A binder for this site on the ClpS core domain-containing adaptor protein of Saccharomonospora has to meet helices, strands and loops in which charged groups, nonpolar side chains and exposed backbone lie close together. Covering such a surface displaces water, and the new contacts must repay that cost. A ranked series of nanobody variants sampled this balance. All structures and binding effects described here were computed, and none was measured.

Target sequence: MRSCDDAPVPDYQWFVRIHDDDTTSMIVALYLLHRLCGVAWPQAAQLTVAVQRKGFADVAACASRDEAEGLVVALQRGGLRATLRCR

Starting nanobody: QVQLQESGGGLVQPGSSLRLSCAASGFEFSDFRMHWVRQAPGKGPEWVSSINNFGDFINYATSVKGRFSISRDNPSKTLYLQMNSLRPEDSAVYYCAANKHISIGDDLRVLYYRGQGTQVTVSS

Here is the predicted structure of the unmutated complex.
């Protein structure tokens, strides 16, 4: 999948990325990934390790820009540094 | 084997309510985020609403916020959309969709399923 503009059915081109941040509690990150992104606890732990290891991880693929923006805002309100990406 | 079967569509007048249902089978329903997507004739698909695995994180498109309510019942493997104050611009085929994120190291993979749709027509 190469362009966000060509998807006639949501093909999950919009990604939510979290970034390494000096201020984020690991427990808060695990909770938000589990509750907001729907990630099982072991997977949430793996994602937080990936963030520490390489500075970021993609944590959700969303059906639309609007869905992705809503998730980004929710993660930011919870204290994570989250951004929207298009693939 | 995987099935998403939408129902509850119909022809109604503006201002009416409808409740759509989506019966799921062939996968572990509680592992999946669920969505409603709609498509009107001559338009691209439009995301309507999403609900997480647990039913406690919900998003709506701006065009439906305050009028539509998404819910799910995991024991019965059923997704719902309560549509109130319906308008002619809500007329579309409504699809139930499911996705599950699988993260392996740095890779994000998505399993995605979509139903056949149910027609909603809002017309005087």
């Amino acid at each position: 999948m190469r362009s966000c503009d060509d998807a006639p059915v949501p093909d999950y081109q919009w990604f939510v990325r979290i970034h390494d941040d000096d201020t984020t509690s690991m427990i808060v990150a695990l909770y938000l990934l589990h509750r907001l992104c729907g990630v099982a606890w072991p997977q949430a732990a793996q994602l937080t390790v990936a963030v520490q290891r390489k500075g970021f991880a993609d944590v959700a693929a969303c059906a639309s820009r609007d869905e992705a923006e809503g998730l980004v805002v929710a993660l930011q309100r919870g204290g994570l540094r989250a951004t929207l990406r298009c693939r | 084997q995987v099935q998403l079967q939408e129902s509850g569509g119909g022809l109604v007048q503006p201002g009416s309510s409808l409740r759509l249902s989506c019966a799921a089978s062939g996968f572990e329903f509680s592992d999946f985020r669920m969505h409603w997507v709609r498509q009107a004739p001559g338009k691209g698909p439009e995301w309507v609403s999403s609900i997480n695995n647990f039913g406690d994180f919900i998003n709506y498109a701006t065009s439906v916020k305050g009028r539509f309510s998404i819910s799910r019942d995991n024991p019965s493997k059923t997704l719902y959309l309560q549509m109130n104050s319906l308008r002619p611009e809500d007329s579309a085929v409504y699809y139930c969709a499911a996705n599950k994120h699988i993260s392996i190291g740095d890779d994000l993979r998505v399993l995605y399923y979509r139903g056949q749709g149910t027609q909603v027509t809002v017309s005087s």

Numbering runs sequentially along each chain and follows no antibody scheme. Each variant was made from and compared with the reference, the best design up to that point, and its mutations were carried forward only if it became the new reference.

S50→R replaced a CDR2 serine that hydrogen-bonded to target E67. According to the structural model, it decreased binding. The arginine could not be placed reliably, so its contacts offered no explanation.

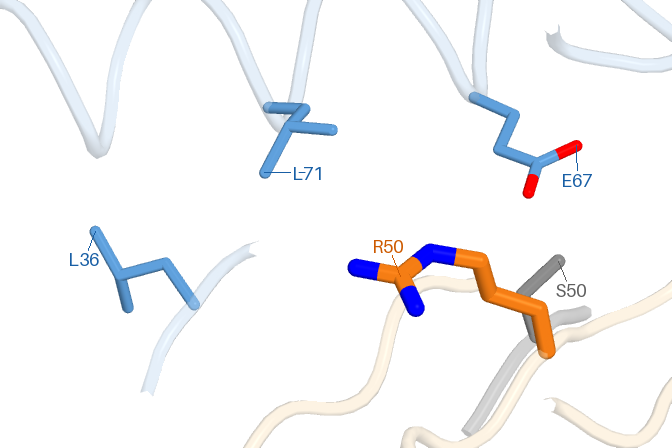
S50→R is shown with the old side chain gray, the new one orange, and target L36, E67 and L71 blue. In every panel, a dashed line is a polar contact in that particular model; the text follows the consensus of the predictions, so the two can differ.

Y112→M exchanged a CDR3 ring that rested on target Y12. There was reason to expect neither stronger nor weaker binding. Methionine lay against the same tyrosine, suggesting that a flexible nonpolar chain could serve equally well.

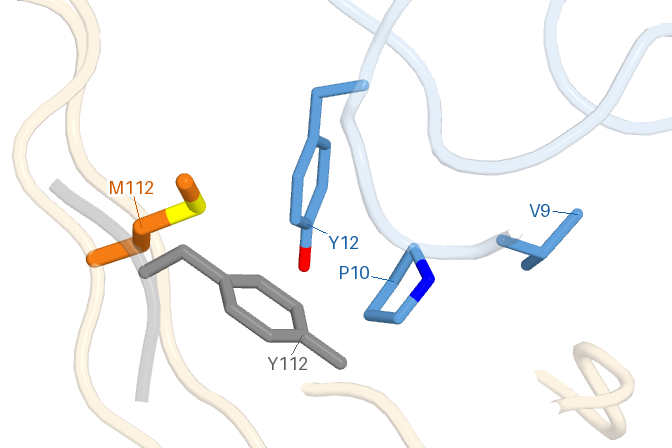
Y112→M is shown with target V9, P10 and Y12.

F54→I was evaluated in CDR2, where phenylalanine leaned on helical target residues H34 and R35. This variant was predicted to bind about as strongly as the reference. Isoleucine retained only R35, but its hydrocarbon bulk apparently sufficed.

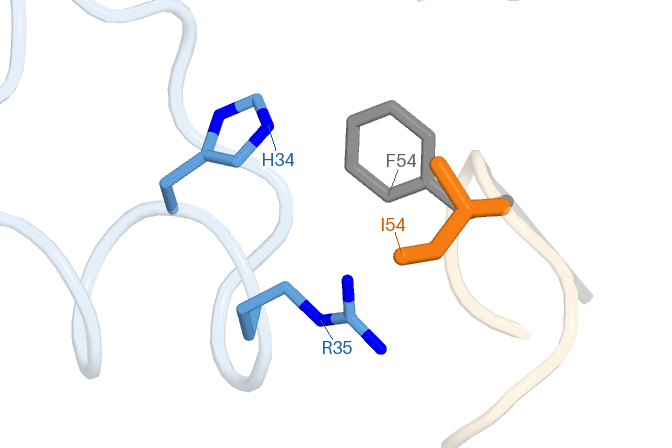
F54→I is shown with target H34 and R35.

N99→W enlarged a CDR3 residue that touched only target Y12. With this mutation applied, binding was expected to strengthen greatly, and the variant became the reference. Tryptophan spanned target V9, Y12, A61, C62 and A63 and hydrogen-bonded to the A61 backbone, while binder H101 gained a bond to the backbone of target C37. The indole probably suited this meeting of loop and strand because it combines a broad nonpolar face with a hydrogen-bond donor.

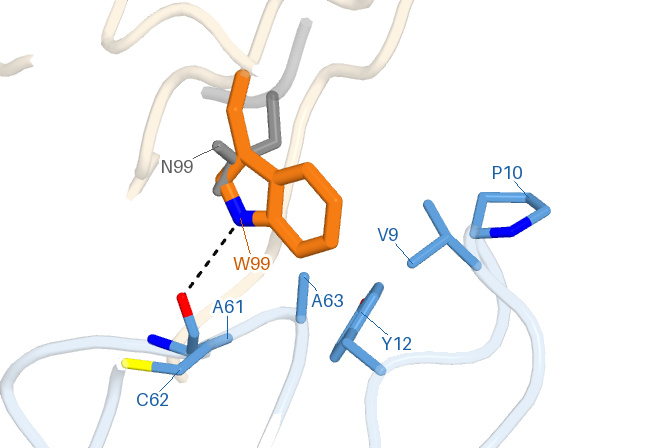
N99→W is shown with target V9, Y12 and A61 through A63.

F54→Q put an amide in place of the ring lying on target H34 and R35. In predicted binding, this made the nanobody far inferior to the reference. Glutamine only grazed the pair, and binder W99 lost target V9. Given the earlier tolerance of isoleucine, the missing property was probably nonpolar bulk more than aromaticity.

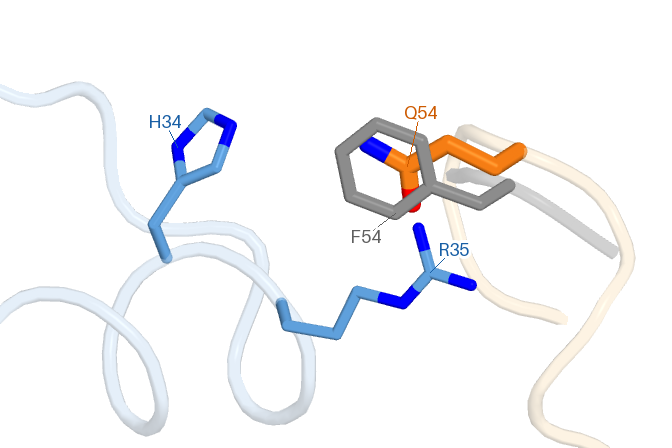
F54→Q is shown with target H34 and R35.

F57→S removed the CDR2 ring that covered target L36, L71 and A74. According to the model, binding decreased sharply. Serine made no lasting contact, and binder W99 and H101 each lost a bond to the target backbone. A small hydroxyl side chain presumably left this hydrophobic patch between helices uncovered.

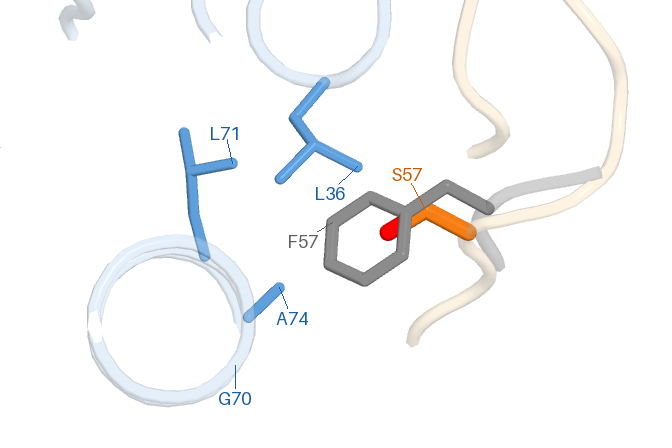
F57→S is shown with target L36, L71 and A74.

N52→D/S103→V altered two hydrogen-bonding residues, the first paired with the backbone of target R35 and the second with target Q43. There was reason to expect weaker binding. Valine reached target Q43, Q46 and L47, but aspartate merely brushed R35. A carboxylate cannot donate a hydrogen bond as an amide can, which may explain the loss, although neither mutation was tested alone.

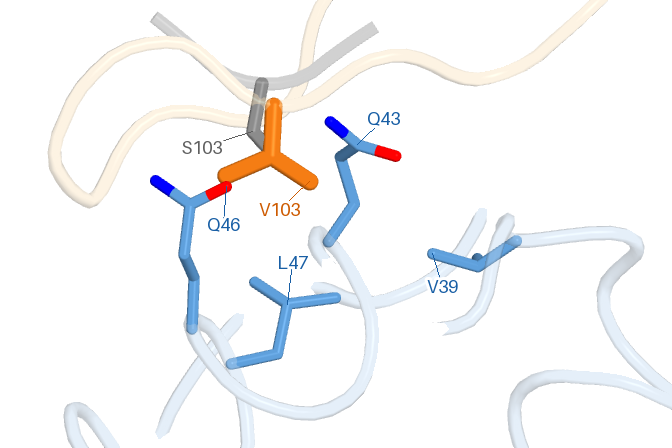
S103→V is shown with target Q43, Q46 and L47.

R33→N/H101→M was evaluated next. Both original residues bonded to the backbone of target A61; R33, in CDR1, also formed a salt bridge with target E67, and H101 bonded to the target's C37 backbone. The variant was predicted to bind much more weakly. The nanobody shifted, with asparagine bonding to the C37 backbone and methionine resting on target V59 and A60. Losing histidine's polar ring may have mattered, but the two effects could not be separated.

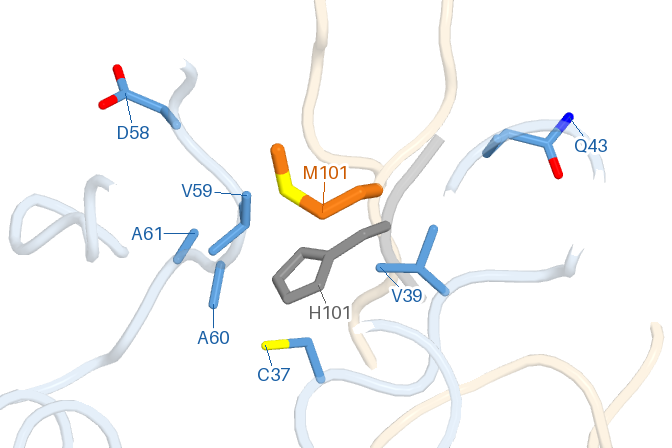
H101→M is shown with target C37 and V59 through A61.

N59→K/Y112→M changed a CDR2 asparagine against target E67 and a tyrosine that now lay on target V9 and P10. With both applied, binding was expected to weaken greatly. Lysine touched target E67 and G70, and methionine met target Y12, while binder F57 and W99 lost some of their contacts. Since Y112→M had been neutral alone, suspicion fell on lysine, though that comparison used an earlier reference.

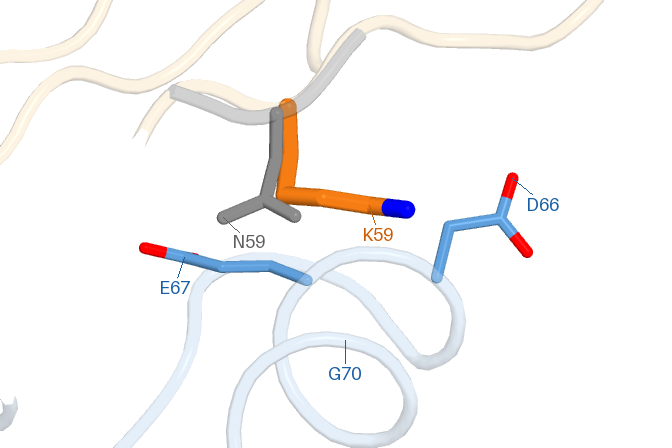
N59→K is shown with target D66, E67 and G70.

L108→G removed a CDR3 side chain seated on target F15 and the strand from D58 to A61. For modelled binding, the variant was far inferior to the reference. Glycine scarcely reached F15, the nanobody shifted, and its H101 lost its bonds to the target backbone. Leucine probably both covered the strand and braced its own loop.

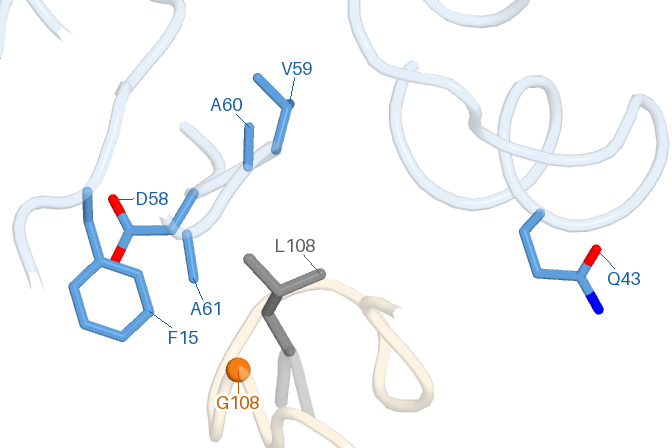
L108→G is shown with target F15 and D58 through A61.

F54→E/W99→F replaced the ring on target H34 and R35 and the indole bridging the target's loop and strand. According to the model, the pair decreased binding. Glutamate hydrogen-bonded to H34 and formed a salt bridge with R35, while phenylalanine kept only target Y12 and A61, without the backbone bond. The new polar contacts apparently failed to repay the combined loss of packing.

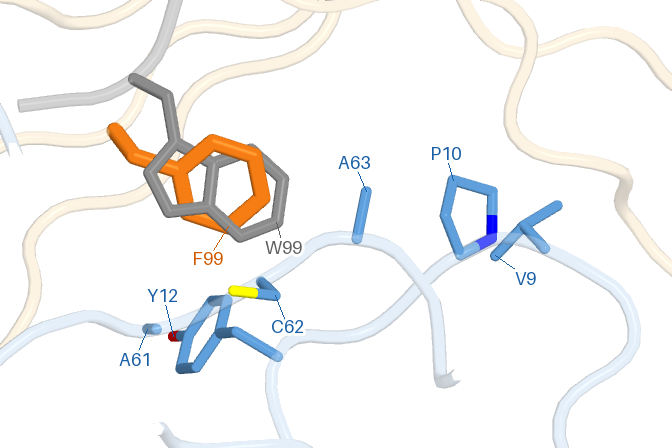
W99→F is shown with target V9, Y12 and A61 through A63.

W99→Y changed only the indole that stretched from target V9 to A63. There was reason to expect weaker binding. Tyrosine touched just target Y12, suggesting that an aromatic ring with a donor was insufficient without tryptophan's size and geometry.

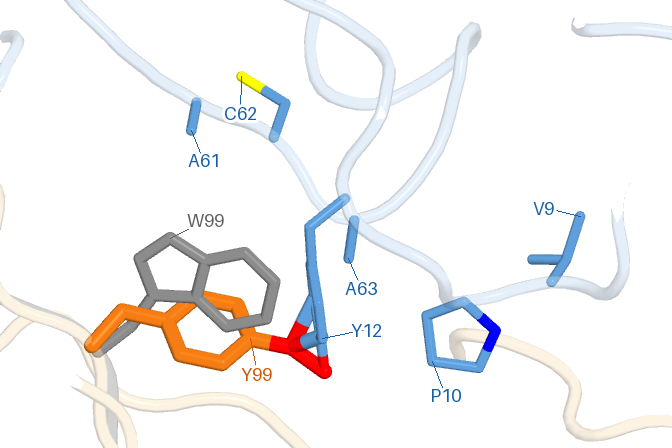
W99→Y is shown with target V9, Y12 and A61 through A63.

F54→Y/S103→F was evaluated at the ring beside target H34 and R35 and the serine bonded to target Q43. This variant was predicted to bind more strongly and became the reference. Tyrosine preserved the packing and added a hydrogen bond to H34, while phenylalanine traded serine's bond for contact with target V39, Q43, L47 and V59. The added bond, the wider nonpolar coverage or both could have been responsible.

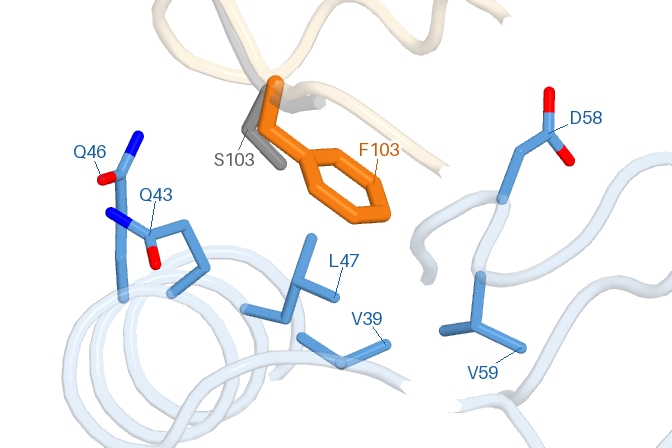
S103→F is shown with target V39, Q43, L47 and V59.

L108→Y enlarged the leucine on target F15, D58, A60 and A61. Once it was applied, binding was expected to weaken markedly. Tyrosine bonded to the target backbone from V59 to A61, but binder W99 lost its packing on A61 and binder D106 its salt bridge with target K54. Accommodating the larger ring may have cost more than its bonds returned.

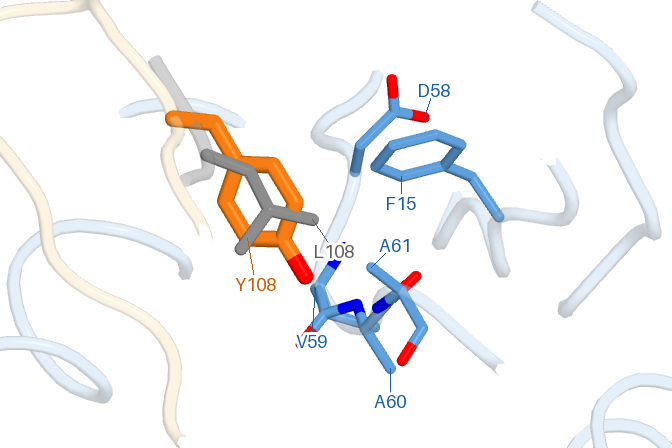
L108→Y is shown with target F15 and V59 through A61.

V110→A trimmed a CDR3 valine lying against target Y12. In terms of predicted binding, the variant was inferior to the reference. Alanine still touched Y12 and bonded to it through its own backbone, but binder W99 lost its bond to target A61. Valine's branches perhaps helped to seat the indole.

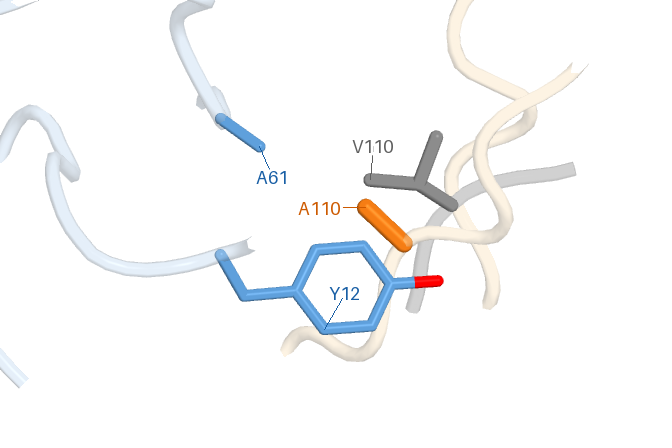
V110→A is shown with target Y12 and A61.

N59→P replaced an asparagine that by now only skimmed target E67 and G70. According to the model, binding was essentially unaffected. Proline made similarly faint contact with E67, so this position probably contributed little while its side chain stayed compact.

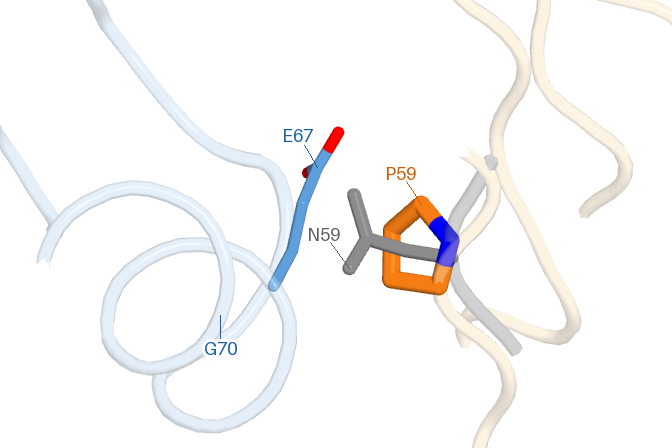
N59→P is shown with target E67 and G70.

R33→I replaced the arginine that bonded to the target's A61 backbone and paired with its E67. There was reason to expect stronger binding, and the variant became the reference. Isoleucine only grazed target C37 and G38, so the contacts did not explain the gain. Possibly arginine's interactions had not repaid the cost of stripping water from its charge.

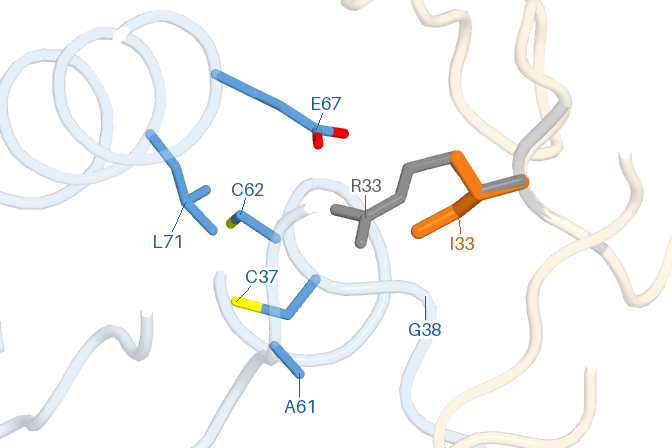
R33→I is shown with target C37, G38, A61 and E67.

The best design overall carried R33→I/F54→Y/N99→W/S103→F. It had a confidently modelled interface and was predicted to bind far better than the starting nanobody.

Final sequence: QVQLQESGGGLVQPGSSLRLSCAASGFEFSDFIMHWVRQAPGKGPEWVSSINNYGDFINYATSVKGRFSISRDNPSKTLYLQMNSLRPEDSAVYYCAAWKHIFIGDDLRVLYYRGQGTQVTVSS

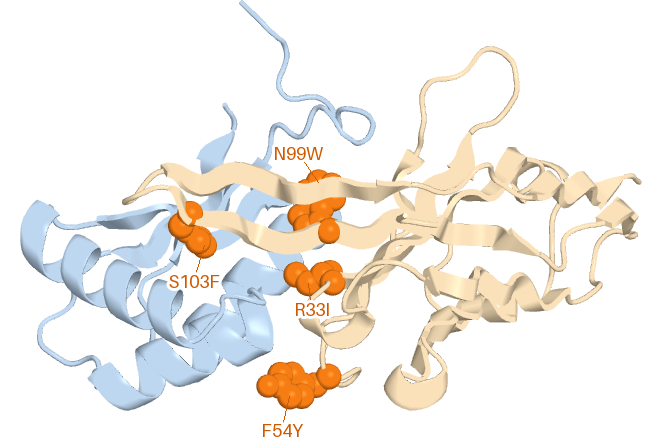
The final complex is shown with the target pale blue, the binder pale orange, and the side chains that differ from the start as orange spheres.

The predictions favored a binder that covered the target's nonpolar patches while bonding to its exposed backbone. In CDR3, this meant tryptophan at 99 between target Y12 and A61, leucine at 108 on the strands, and valine at 110. In CDR2, it meant phenylalanine at 57 between the helices and a side chain with nonpolar bulk at 54. Tyrosine at 54, phenylalanine at 103 and the backbone-bonding N52 and H101 also belonged to the favored binder, though the evidence came only from paired mutations. At binder position 33, isoleucine was preferred to arginine.

The predictions disfavored smaller rings at binder position 99, glutamine at 54, serine at 57, glycine or tyrosine at 108, arginine at 50 and, less certainly, lysine at 59. They also argued against adding hydrogen bonds or salt bridges at the expense of close packing.